The target is a cyclase family protein from Corynebacterium.

Target sequence: MDPPVHFVQETRTLDNIGVEQMILPLVVLDFTTEVARDNDFSPSIADVEAWEERNGSIPDGAFVAFRSDWSKRWPDAEAMANADEEGVTHYPGWNVEVVEWLIDNRGIVAIGHETTDTDPGIVAHGGSLPTELYLLGRDRWQIELLAGLDQVPETGALVVASWPKPKDGTGFPARVFAVLPA

Starting binder sequence: GKEEALKEAERLKKYFEEEAKKDGVELEVIIVENKDGSVDLIIRVIRLPEGVDDEDFDLLKYVRKLYKKYQNQ

The predicted pose of the binder on its target:
């Protein structure tokens, strides 16, 4: 799955991200139970608030990771897509309402997920990525295809997002993606 | 590439752990290789120096300070 086209007014690239955006407080929203019960699960604001009641408030400037355990299906592309008999993909994802709330009410910098798309598979199957477009339009970034969320605490840790420095200046594919004009 | 990212991650892990130890801070640094081939570090405090309360220790500020020092070496 290709990363989406960047739609923000000002150009942001991987090489424009400052250290304050590369080293962030990490929170991990563990929704593995919900995802196991409903592969189309997308957290509501109420789901996040319930998480906060158990774990404390999401800090300003956080990287917020959605733990689904979907990464355990990798590298099986068919299992990752989880398509039904009609070819509709079923995997968890974010939604605009919760991402907007996180940005406006918690001041988050970035999100992450273990799946191939920001949006749930059922939405992405329809050919749109509204949550990914919204996130990028708010000048925030994301990490897709996260792994290892079952090995980290839900709160209290930091993430350091390491960007390789290839000689042509491009970053890893699958992250926040912008096509710079030459 | 992926191999360069892993090598840098190992260097950073060693740097963070060793520098923190000089300050009496034990950090756990976990290298996470994501499915897209990117590499991240996850950092948490295992132990603070005697007499330092968890609420008084700003891990984010501390680690960002160490990282800026690393970049200047």
């Amino acid at each position: 799955m290709d990363p989406p086209v960047h739609f923000v007014q000002e150009t942001r690239t991987l090489d424009n991200i400052g250290v304050e955006q590369m080293i962030l407080p990490l929170v991990v929203l563990d929704f593995t139970t919900e995802v196991a019960r409903d592969n189309d699960f997308s957290p509501s604001i109420a789901d996040v608030e319930a998480w906060e009641e158990r774990n404390g408030s999401i800090p300003d400037g956080a990287f917020v990771a959605f733990r689904s355990d979907w990464s355990k299906r990798w590298p099986d592309a068919e299992a990752m897509a989880n398509a039904d008999e009609e070819g509709v993909t079923h995997y968890p994802g974010w939604n605009v309402e919760v991402v907007e709330w996180l940005i406006d009410n918690r001041g988050i910098v970035a999100i992450g997920h273990e799946t191939t798309d920001t949006d749930p598979g059922i939405v992405a199957h329809g050919g749109s990525l509204p949550t990914e477009l919204y996130l990028l339009g708010r000048d925030r970034w994301q990490i897709e295809l996260l792994a290892g969320l079952d090995q980290v605490p839900e709160t209290g840790a930091l993430v350091v997002a390491s960007w390789p420095k290839p000689k042509d200046g491009t970053g890893f594919p699958a992250r926040v993606f912008a096509v710079l004009p030459a | 590439g992926k191999e360069e990212a892993l090598k840098e991650a190992e260097r950073l892990k060693k740097y963070f752990e060793e520098e923190a130890k000089k300050d009496g801070v034990e950090l756990e640094v976990i290298i996470v290789e994501n499915k897209d081939g990117s590499v991240d570090l996850i950092i948490r405090v295992i132990r603070l120096p005697e007499g330092v309360d968890d609420e008084d220790f700003d891990l984010l500020k501390y680690v960002r300070k160490l990282y800026k020092k690393y970049q200047n070496q």

All structures and outcomes here come from computation, and no affinity has been measured.

The first step makes F16M and L60Y. Once this variant is adopted, the binder is predicted to bind far more loosely, with no reliable placement on the target. Binder Phe16 only grazes target Val160, but Leu60 nestles against target Ile23, Leu24, Pro25 and Leu158. Tyrosine may be too bulky there, though either change could be responsible.

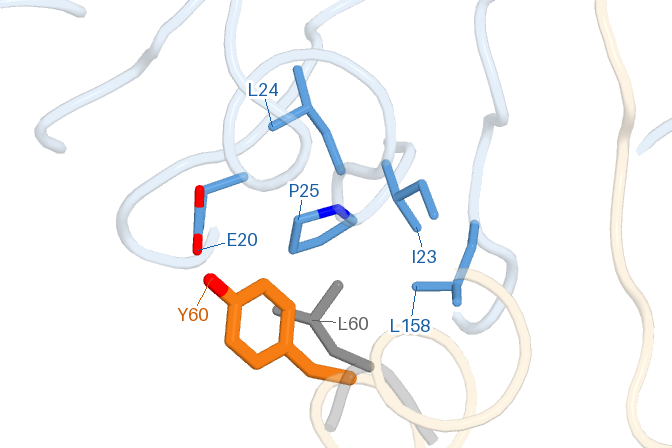
L60Y overlaid on the earlier pose near target Ile23, Pro25 and Leu158, with the old side chain gray, the new one orange and target residues blue. The close-ups each come from a single predicted structure, whose polar contacts are dashed; only those that persist from model to model count as bonds in the text.

Next come L12I, E33K and R44Y. All told, this variant is expected to bind much more weakly, and its position is uncertain. Of the original residues, only Arg44 has substantial contacts, lying along target Pro153 and Ala157. A rigid ring may fit poorly in place of its flexible chain.

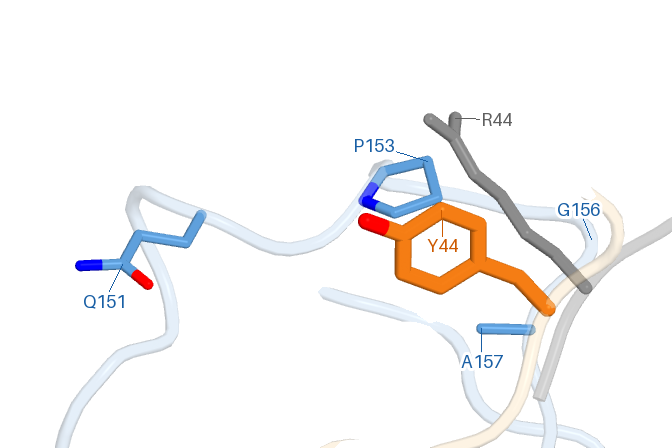
R44Y beside target Pro153 and Ala157.

Variant I30E, L59F is predicted to be sharply affinity-lowering, again without a dependable pose. Glutamate brings charge to where Ile30 brushes target Gln151 and Val152, while phenylalanine adds bulk where Leu59 meets target Leu158. Either could disturb the fit.

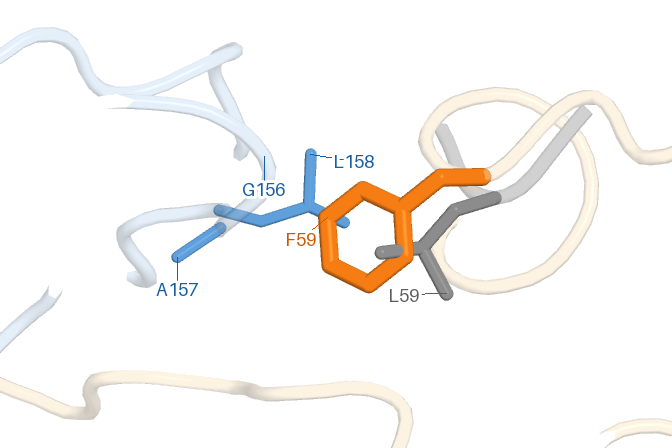
L59F overlaid on the earlier pose near target Leu158.

With D23E and G51D adopted, the binder is predicted to bind more tightly, and this becomes the working design. Neither position, in the first helix and a loop respectively, steadily touches the target before or after. Binder Tyr67 gains contact with target Met22, but any effect of the changes appears indirect.

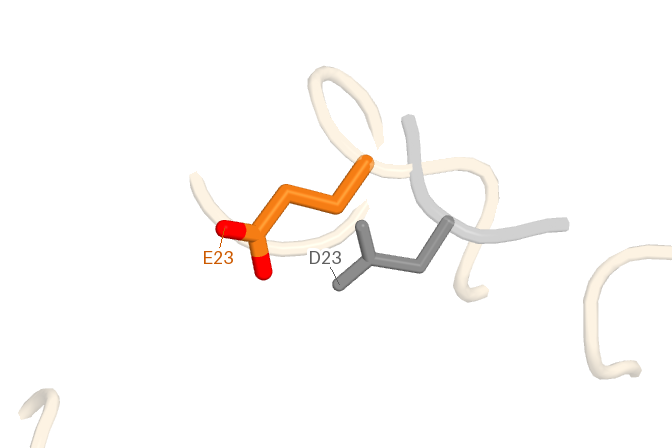
D23E, with no target residue close enough to draw.

The following step makes L12V and L41M. All told, modelled binding is much weaker, and no trustworthy pose emerges. Leu12 has no steady target contact, whereas Leu41, on the binder's second strand, pairs its backbone with target Val160 and rests its side chain against it. Methionine may support this pairing less well, or the smaller valine may loosen the binder's fold.

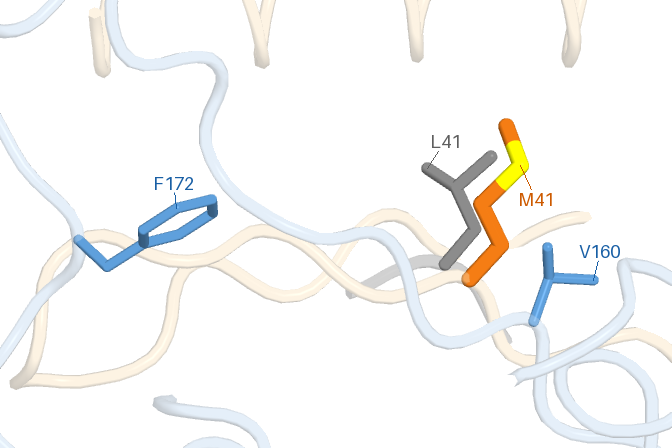
L41M near target Val160 and Phe172.

Variant V32M, K35L is predicted to be strongly affinity-enhancing and becomes the working design. Met32 reaches target Gly148, which valine only skims. In the binder's loop, Leu35 keeps lysine's contacts with target Ser71, Trp74 and Ala147 and its backbone hydrogen bond to Leu145, and now also leans against that leucine. A nonpolar side chain plausibly suits this largely hydrophobic patch, although the credit cannot be divided. Binder Asp40 also regains a salt bridge to target Arg175, while Asp36 eases away from Leu145.

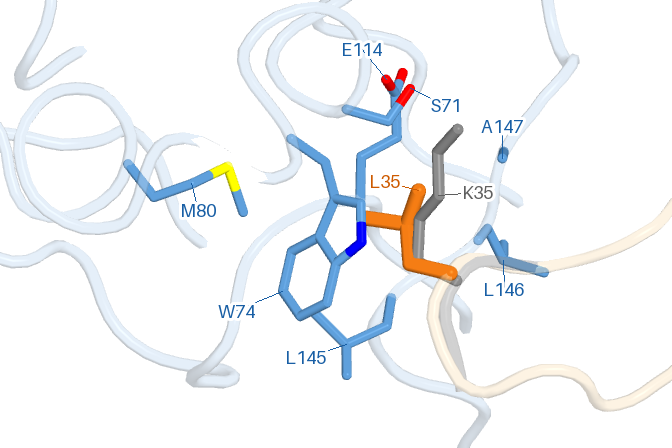
K35L among target Ser71, Trp74, Leu145 and Ala147.

Once D36N and I42V are introduced, the binder is expected to bind about as before, so the working design stands. Asn36 hydrogen-bonds to the backbone of target Glu144 and sits closer to Leu145. The shorter Val42 keeps target Leu26 and Val152 but gives up Val159, and binder Ser38 loses a hydrogen bond to target Arg175. Gains and losses may cancel.

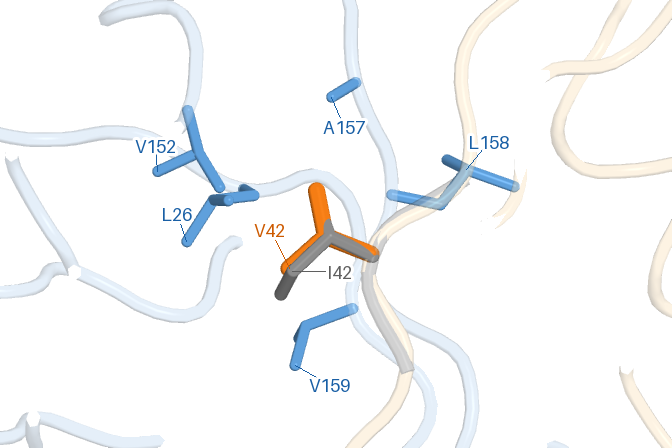
I42V near target Leu26, Val152 and Val159.

The next changes are E33L, D36I and L60F. All told, the variant is predicted to bind far more weakly, and its pose shifts. Position 33 still only brushes target Ala147, and Ile36 settles against target Leu145. Phe60 retains target Ile23 and Leu158 but loses Leu24 and Pro25, and binder Met32 leaves target Gly148. Together with L60Y, this suggests that aromatic rings fit poorly here, though neither is tested alone.

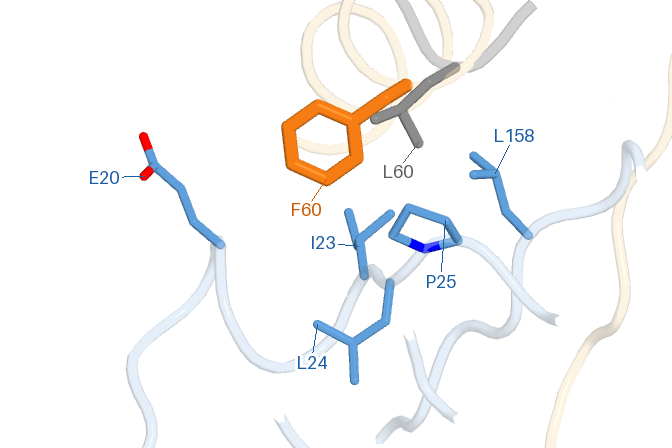
L60F near target Ile23, Leu24, Pro25 and Leu158.

Variant L35K, I42E, V63L is computed to be severely affinity-lowering, with no credible placement. Besides removing Leu35, it enlarges Val63, which adjoins target Ile23 and Leu158, and puts a carboxylate where Ile42 meets target Leu26, Val152 and Val159. Burying charge among these hydrocarbon side chains is likely costly.

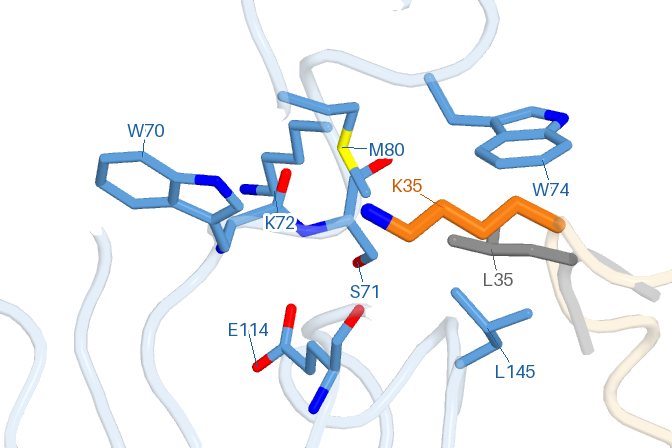
L35K overlaid on the earlier pose near target Ser71, Trp74 and Leu145.

With I30V, L35R and D40Q adopted, predicted binding is about the same, and the working design is retained. Val30 slips out of target contact. Arg35 keeps target Trp74, Ala147 and the backbone bond to Leu145, and hydrogen-bonds to the Ser71 backbone. Gln40 trades aspartate's bonds to target Arg175 and Ser162 for contact with Ile143, Val159, Val160 and Ala161. Position 35 can evidently accommodate a positive charge, and the salt bridge seems replaceable.

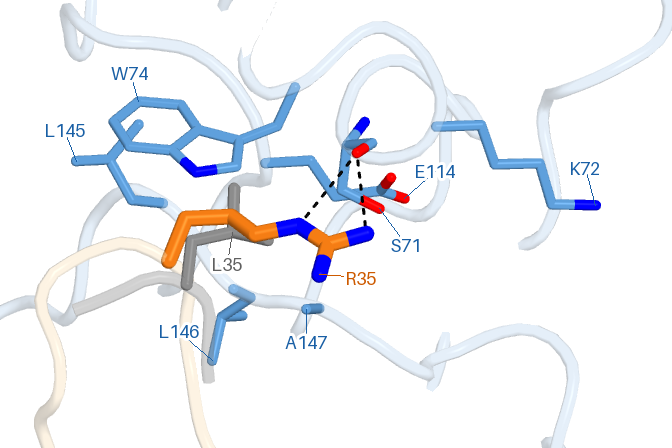
L35R beside target Ser71, Trp74 and Leu145.

Another step combines G1S, L35K and I46K. All told, this variant is expected to bind much more weakly. Binder positions 1 and 46 have no steady target contact in either form. Lys35 preserves most of leucine's contacts but no longer nestles against target Leu145. Arginine lacks that contact too, so its loss is an incomplete explanation. Lys46 might also unsettle the binder's second strand.

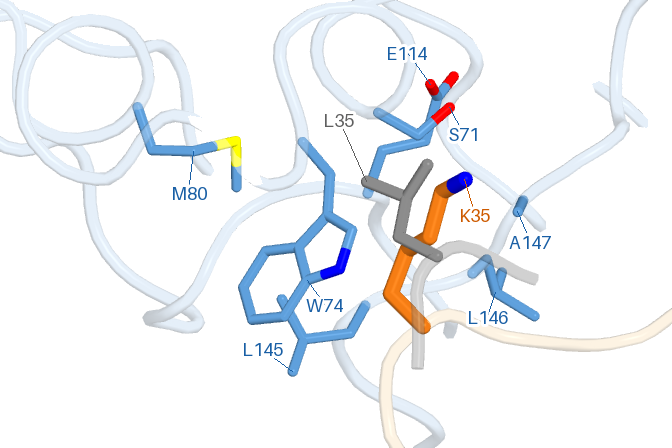
L35K among target Ser71, Trp74, Leu145 and Ala147.

Variant D36N, I43V is predicted to be affinity-preserving and is not carried forward. Asn36 again bonds to the backbone of target Glu144 and touches Leu145. Val43 keeps its backbone pairing with target Leu158 but falls short of Val160. Binder Ser38 and Asp40 both let go of target Arg175, at little apparent net cost.

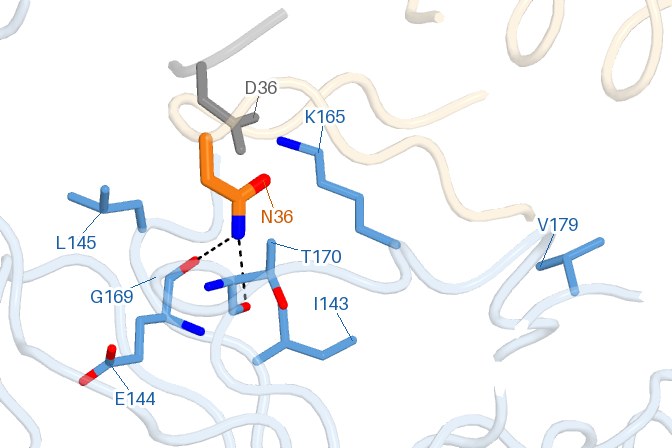
D36N near target Glu144 and Leu145.

Once K2R and K69E are in place, the binder is modelled as binding much as before, and the working design stays. Neither helical position makes steady target contact, which probably explains why even a charge reversal matters little.

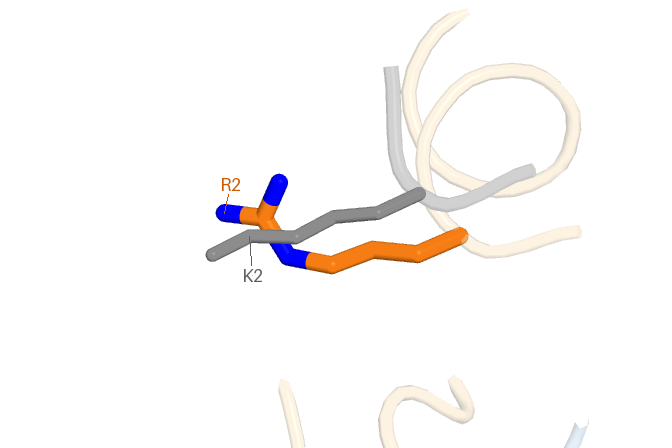
K2R, with no target residue close enough to draw.

N34D and L41G follow. All told, the variant is predicted to bind more weakly, in a different pose. Asn34 ordinarily touches target Leu146 and hydrogen-bonds to the Ala147 backbone, but Asp34 engages target His6 instead. Gly41 pairs with target Val176 and Ala178 in place of Val160. Losing the amide's hydrogen-bond donor, the leucine side chain, or both may free the binder to settle elsewhere.

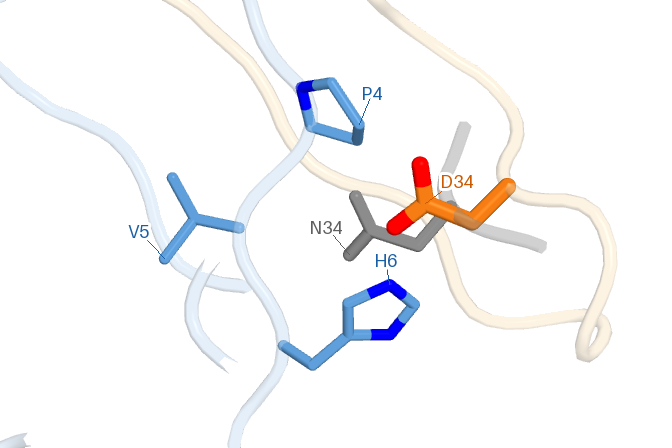
N34D near target Pro4, Val5 and His6, with the old binder overlaid on the new pose.

Variant D40F, I42V, I43V is predicted to be affinity-enhancing and becomes the working design. Phe40 exchanges aspartate's polar bonds for hydrophobic contact with target Leu146 and Val159. The shorter Val42 and Val43 release target Val159 and Val160 respectively, but Phe40 covers the former and binder Phe16 now meets the latter. Binder Asp36 takes over the salt bridge to target Arg175, while Asn34 gains target Leu145 and loses its bond to Ala147. Each valine has appeared in a neutral variant, which points to Phe40 as the likely driver without isolating it.

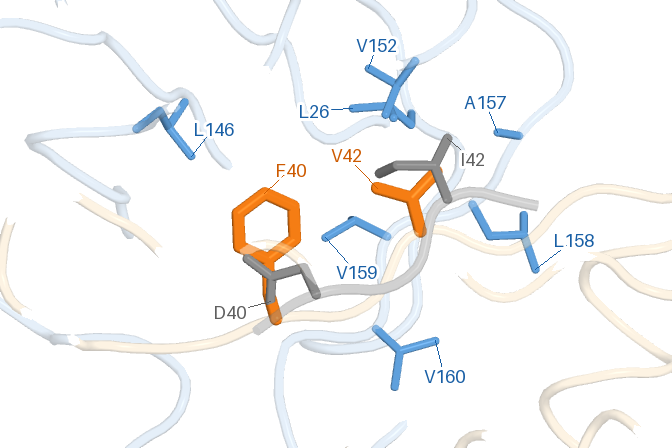
D40F and I42V near target Leu26, Leu146, Val152 and Val159.

This last design is the best overall. It carries D23E, V32M, K35L, D40F, I42V, I43V and G51D, has a confidently modelled interface, and is predicted to bind far better than the start.

Final binder sequence: GKEEALKEAERLKKYFEEEAKKEGVELEVIIMENLDGSVFLVVRVIRLPEDVDDEDFDLLKYVRKLYKKYQNQ

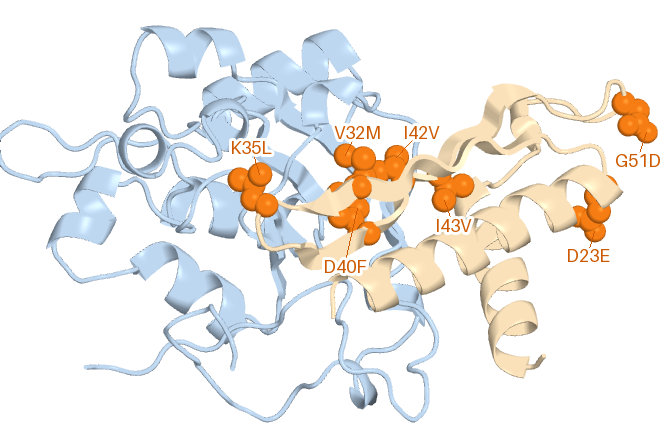
The whole final complex, with the target pale blue, the binder pale orange and side chains that differ from the start as orange spheres.

The predictions favor a binder whose second strand pairs with the target backbone, through Leu41 to Val160 and Val43 to Leu158, flanked by hydrophobic side chains. On the binder, they favor phenylalanine at 40, leucine at 41, and valine or isoleucine at 42 and 43. Met32, Asn34 and Leu35 cover target Leu145 to Gly148, with Leu35 also reaching Trp74. Arginine at 35 and asparagine at 36 appear tolerated.

The binder's second helix supplies aliphatic Leu59, Leu60 and Val63 around target Leu158, Arg64 for backbone hydrogen bonds to target Glu20 and Ile23, and Tyr67 for target Val19, Ile23 and Ser162 to Pro164. In the final model, Ala9 and Leu12 of the first helix also meet target Trp163.

Although no change is tested alone, the predictions argue against aromatic rings at binder positions 44, 59 and 60, negative charge at 30, 34 and 42, methionine or glycine at 41, and a return to lysine at 35. They favor well-fitted hydrophobic contact over preserving any particular bond to target Arg175.